The target was the UPF0102 protein L21SP5_01635 from Bacteroidota, or possibly one domain of it, and the binder was a nanobody.

Target sequence: MSQHSETGKWGEALAVDFFAKKKFKIEATNWHWHNKEIDLIVSNQREIIFVEVKTRTAGVLAKPEEALTRAKQKHLLQAANAYIIDHDINKEARFDVITIWINGKQHNLKHTPNAFGPQW

Starting nanobody: QVQLVESGGGLVQPGGSLRLSCAASGIDLSFKVVGWYRQAPGKQRELVARSLSEYYLEYADSVKGRFTISRDNDKSTVYLQMNSLKPEDTAVYYCNIKRFYGDGGDEEDSWGQGTQVTVSS

The site lay along a target helix bearing K9, W10, A13 and D17, and extended to the strand and loop residues from I102 to H107. The nanobody's CDR2 ran along the helix, while its F31 in CDR1 and F100 and Y101 in CDR3 gathered around target W10. Numbering is sequential along each chain and follows no antibody scheme. All structures and outcomes here were predicted by a model, and none was tested experimentally.

## Variant 1

Y56→P/F100→R/Y101→F was a large predicted loss for binding. In the parent sequence, Y56 lay against target A13, V16 and T29 and hydrogen-bonded to N30, while F100 and Y101 shared target W10. The variant could not be placed reliably. Proline may have distorted CDR2, and arginine may have been repelled by target K9.

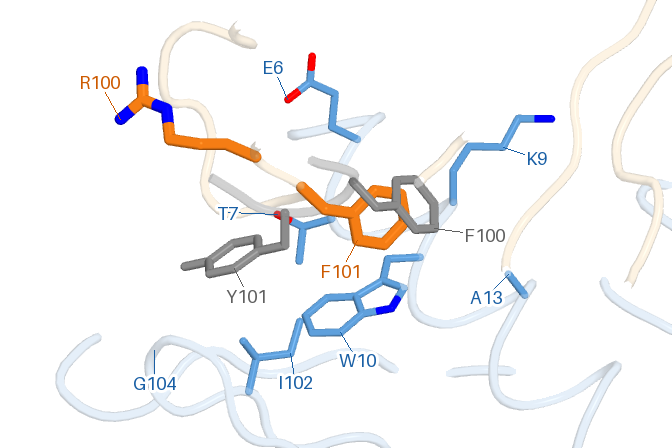
Y101→F/F100→R on the parent's pose near target K9, W10 and I102, with old side chains gray, new ones orange and target residues blue. The close-ups each come from a single predicted structure, whose polar contacts are dashed; only those that persist from model to model count as bonds in the text.

## Variant 2

Per the model, Y56→D/F100→Y probably lowered affinity sharply. The parent's rings had covered target A13 and V16 (Y56) and K9 and W10 (F100), and no dependable complex emerged after the swap. Aspartate plausibly suited the nonpolar patch poorly, although its effect was not isolated.

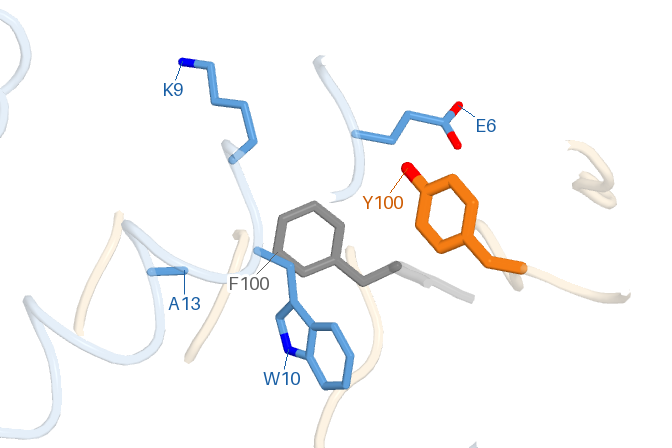
F100→Y on the parent's pose, beside target E6, K9, W10 and A13.

## Variant 3

With D28→I/F100→Y/D109→S, predicted binding went far down. Neither aspartate had held a steady target contact, and tyrosine preserved the ring that had met target K9 and W10. The variant's placement was uncertain, and the contacts did not explain the loss.

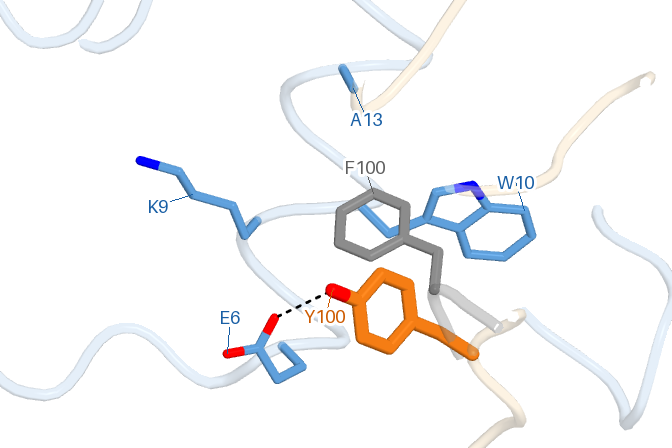
F100→Y with target E6, K9, W10 and A13.

## Variant 4

When Y56→M/R99→G was introduced into the parent sequence, modeled binding declined steeply. Methionine replaced a ring that had rested on the target helix, whereas R99 had only grazed target K105. No reliable pose remained to inspect, but glycine may have made CDR3 too flexible.

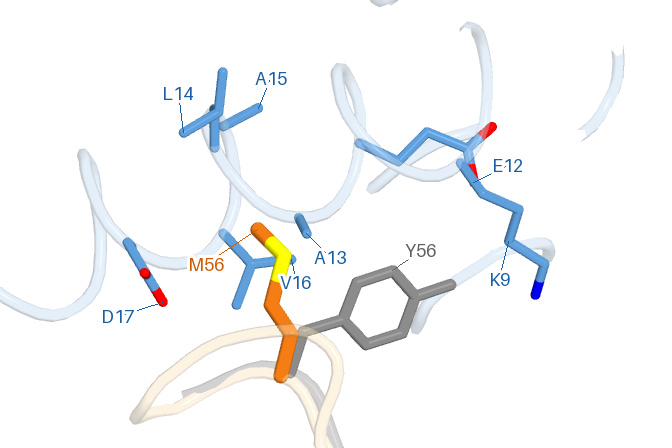
Y56→M on the parent's pose, near target E12, A13 and V16.

## Variant 5

The model suggested that Y55→D/Y56→W/E58→W greatly loosened binding. Y55 had rested on target D17, A20 and K21, and E58 had formed a salt bridge with target K9. The variant found no convincing pose, perhaps because it put an acid beside target D17, removed the bridge and added two bulky rings.

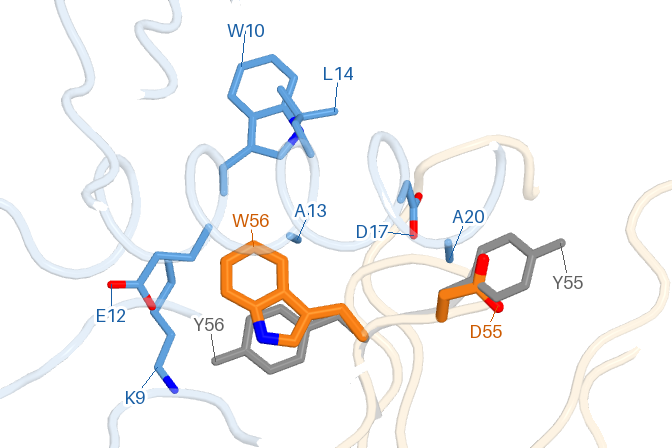
Y56→W/Y55→D on the parent's pose, along target K9, A13, D17 and A20.

## Variant 6

On this prediction, S53→D/Y56→W/Y101→D would make binding much weaker. S53 had hydrogen-bonded to target D17 and the backbone of A13, so an aspartate there probably faced a like charge at close range. Y101's packing on target W10 and I102 was also at stake, and the resulting complex was unresolved.

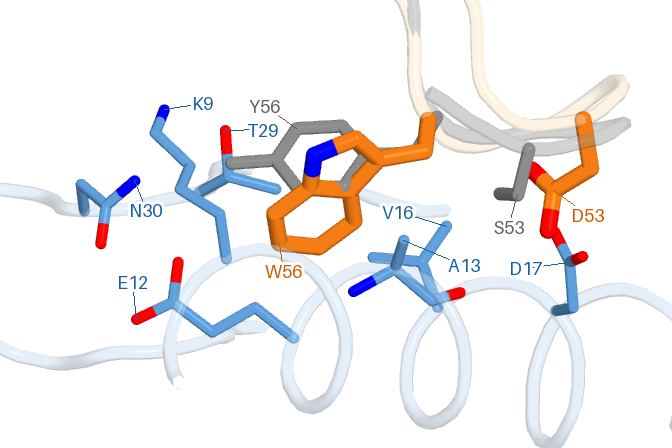
Y56→W/S53→D on the parent's pose, near target A13, V16, D17 and N30.

## Variant 7

Y56→D/R99→S/F100→Y was a heavy loss for computed binding. It repeated the edits of variant 2 and also shortened R99, which had brushed target K105. That addition did not restore a credible pose, and a charge against target A13 and V16 remained a possible cause.

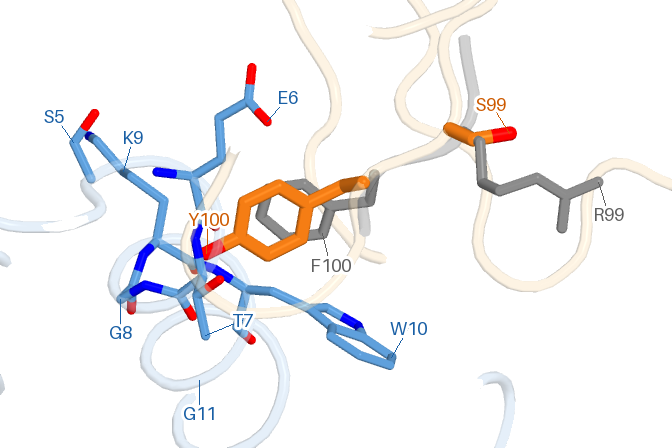
F100→Y/R99→S on the parent's pose, beside target E6, T7, K9 and W10.

## Variant 8

According to the model, Y56→D/Y101→D probably cut affinity severely. Both tyrosines had covered largely nonpolar target surface, Y56 at A13 and V16, and Y101 at W10 and I102. Burying carboxylates there would cost them their hydration, which may be why no clear binding mode appeared.

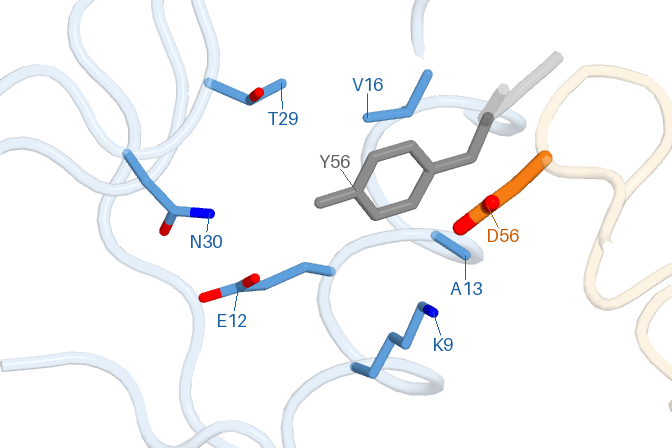
Y56→D with target A13, V16, T29 and N30.

## Variant 9

Under L52→R/E54→Y, expected binding dropped a long way. L52 had leaned on target K9, and the backbone of E54 had hydrogen-bonded to target D17. The new pose was unreliable, but since tyrosine could in principle keep a backbone bond, arginine beside a lysine seemed the likelier problem.

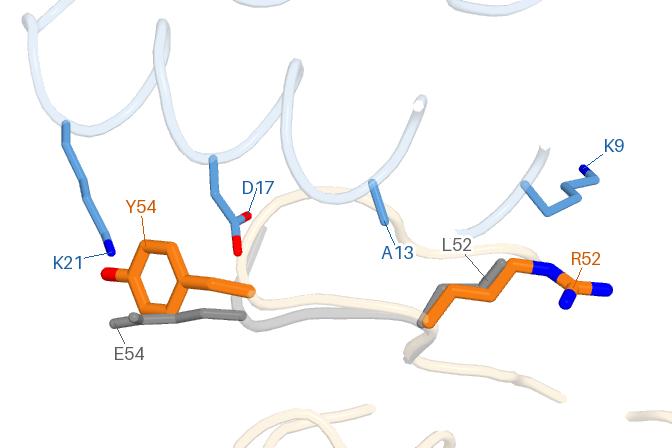
L52→R/E54→Y on the parent's pose, near target K9, A13, D17 and K21.

## Variant 10

Once L52→I/S53→F entered the parent sequence, predicted binding deteriorated greatly. S53 had sat close against target A13 and D17, probably leaving no room for a phenyl ring. Isoleucine's different branching may also have disturbed the contact with target K9, though the model settled on no firm arrangement.

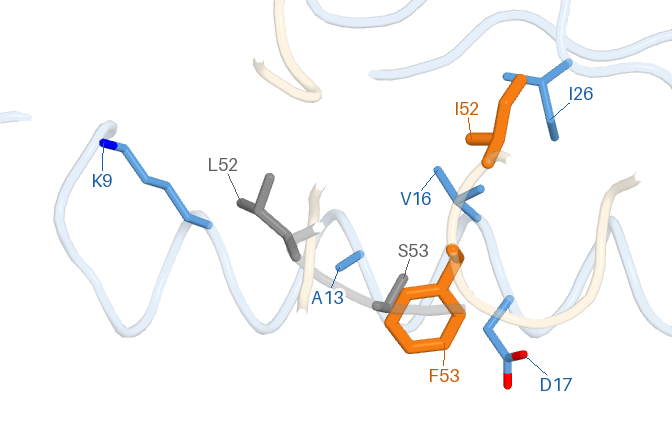
S53→F/L52→I with target K9, A13, V16 and D17.

## Variant 11

The modeling indicated that L52→D/F100→A left binding far looser. L52 and F100 had both touched target K9, with F100 also meeting target W10. Aspartate might have paired with the lysine, but no trustworthy complex formed, suggesting that the lost nonpolar surface mattered more.

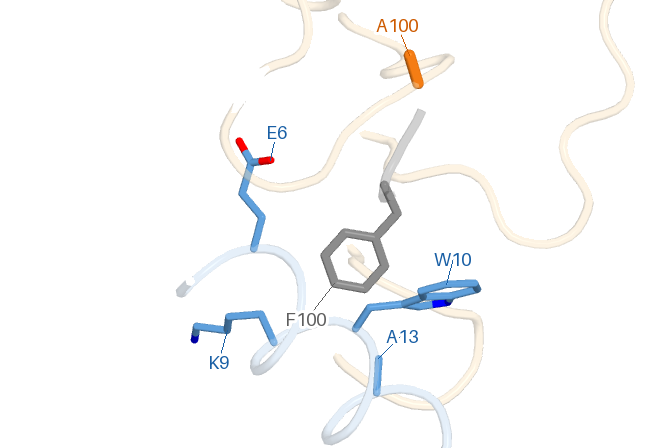
F100→A on the parent's pose, beside target E6, K9 and W10.

## Variant 12

As predicted here, S53→A/Y101→R would weaken binding markedly. Alanine removed the hydroxyl that had bonded to the target helix, and arginine brought a charge to where Y101 had met target W10 and I102. The pose became uncertain, and either edit could have been responsible.

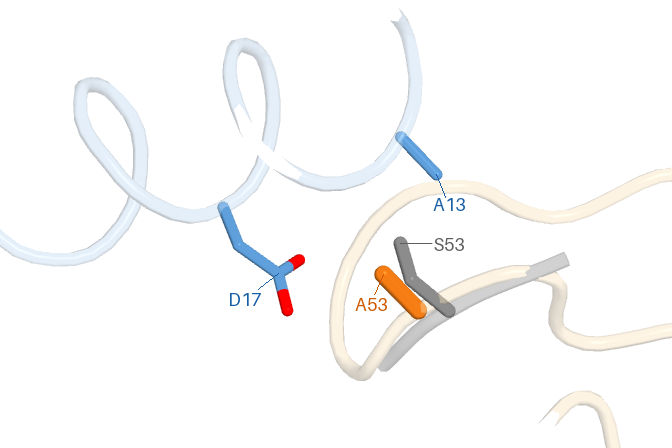
S53→A with target A13 and D17.

## Variant 13

V34→P/R99→Q was a large predicted gain for binding. Where R99 had only skimmed target K105, Q99 packed against it, possibly because a neutral side chain escaped the repulsion between two positive charges. Position 34 had no steady target contact before or after, so any effect of proline was presumably indirect.

Two hydrogen bonds appeared elsewhere, from the backbone of binder L52 to target W10, and between the backbones of binder G102 and target G104. Both edits were carried into the new parent sequence.

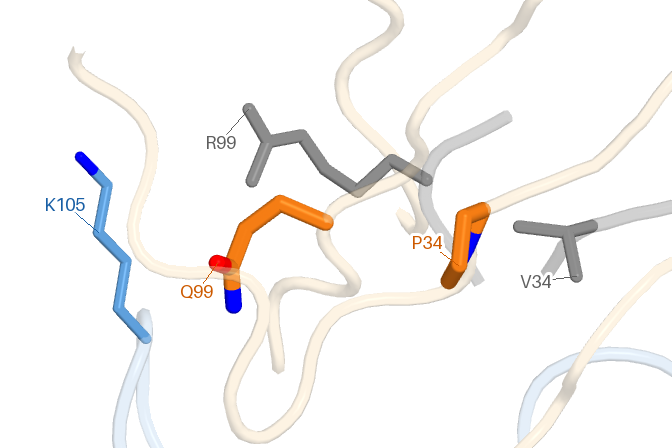
R99→Q/V34→P with target K105.

## Variant 14

Per the model, Y56→H/F100→T probably reduced affinity drastically. In the updated parent sequence, Y56 still covered target A13, V16 and T29, while F100 lay on target E6 and W10. The variant had no dependable placement, and threonine was plausibly too small to replace the ring at position 100.

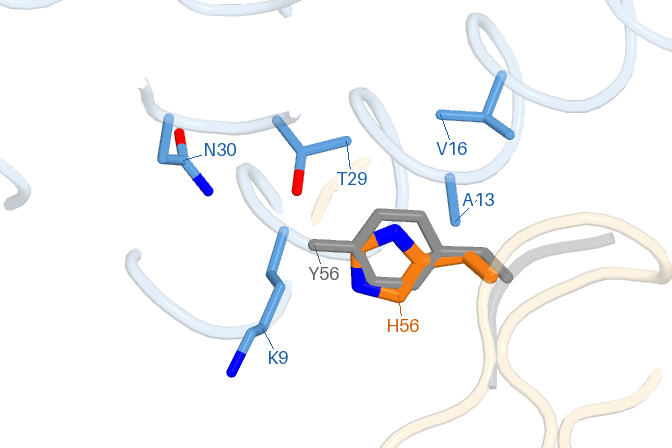
Y56→H on the parent's pose, near target A13, V16 and T29.

## Variant 15

With F100→Y/Y101→L, computed binding went up. Y100 kept the packing on target E6 and W10 and added a hydrogen bond to E6, a natural partner for its hydroxyl. L101 retained Y101's contact with target K105 but not G104, and binder E108 gained a salt bridge to that lysine.

F100→Y had also appeared in three large losses, so its value apparently depended on the accompanying edits or the parent sequence. Both edits were kept.

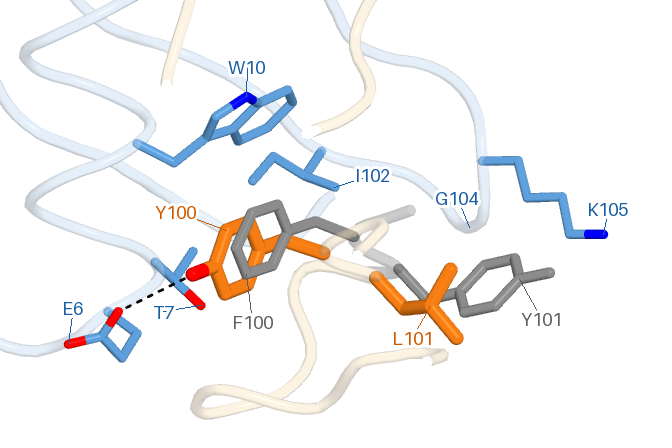
F100→Y/Y101→L with target E6, W10, G104 and K105.

## Variant 16

When V33→Q/S53→I was made in the parent sequence, modeled binding fell sharply. V33 had lightly touched target W10, and S53 still hydrogen-bonded to target A13 and D17. No secure pose resulted. Isoleucine may have crowded the helix, as suspected for phenylalanine, while glutamine put a polar group near the target's indole.

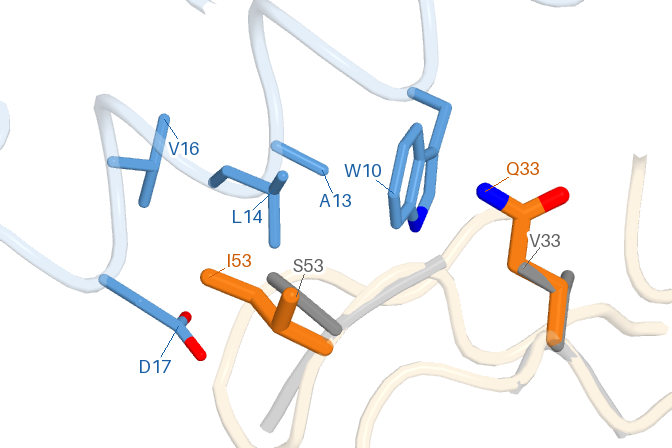
S53→I/V33→Q on the parent's pose, near target W10, A13 and D17.

## Variant 17

The modeled complex suggested that S53→G/Y56→T/Y100→W tightened binding relative to the parent sequence. W100 gave up the hydrogen bond to target E6 but spread across E6, T7 and W10, with a backbone hydrogen bond to target H107. Binder F31 gained packing on target W10 and N108 and a backbone hydrogen bond to W10.

CDR2 meanwhile lost contacts. G53 only brushed target A13 and D17, T56 kept target A13 alone, and Y55 and E58 stopped packing on target K21 and K9, respectively. Smaller CDR2 side chains may have let the nanobody settle more closely around target W10, although no edit could be credited alone. All three were retained.

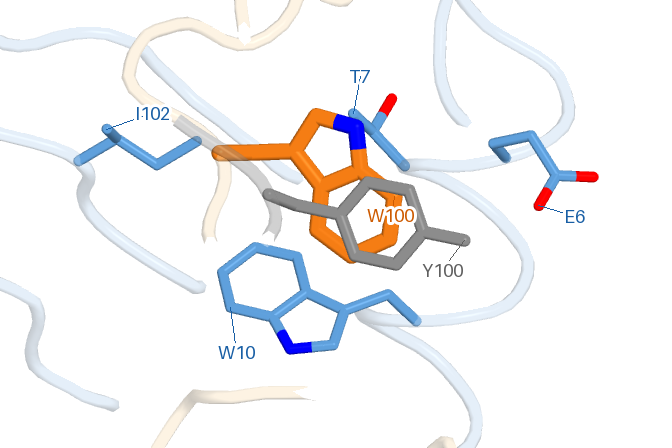
Y100→W with target E6, T7, W10 and I102.

## The resulting design

Variant 17 was the best design overall, predicted to bind far better than the start and with a confidently modeled interface. It carried V34→P/S53→G/Y56→T/R99→Q/F100→W/Y101→L.

Final sequence: QVQLVESGGGLVQPGGSLRLSCAASGIDLSFKVPGWYRQAPGKQRELVARSLGEYTLEYADSVKGRFTISRDNDKSTVYLQMNSLKPEDTAVYYCNIKQWLGDGGDEEDSWGQGTQVTVSS

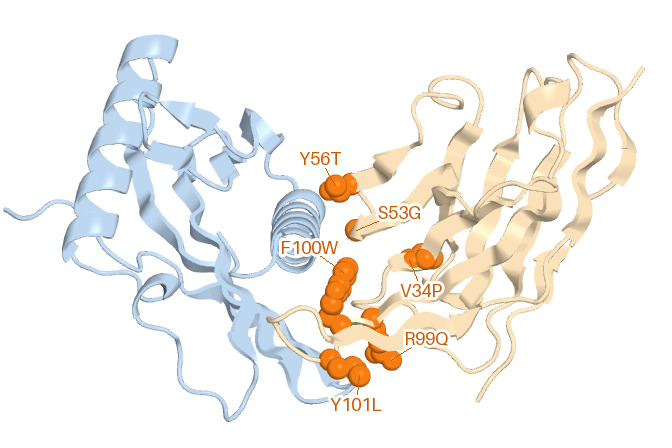
The whole final complex, with the target pale blue, the binder pale orange and side chains that differ from the start as orange spheres.

The predictions favored a nonpolar enclosure for target W10, built from binder F31, V33, L52 and a large aromatic at position 100. Along the helix, they favored backbone hydrogen bonds from E54 and Y55 to target D17, and accepted small, uncharged residues at 53 and 56 alongside W100. Near target K105, they favored neutral Q99 and L101, the former introduced together with P34. Salt bridges surrounded this core, joining binder R50, E54, E58 and E108 to target E6, K21, K9 and K105, respectively, while binder D103 hydrogen-bonded to target T7 and T57.

The predictions disfavored variants that replaced L52, put bulk or charge at 53, put aspartate or tryptophan at 56, removed the ring at 100 or placed a charge at 101. Every variant combined several edits, so these preferences remained inferences from combinations.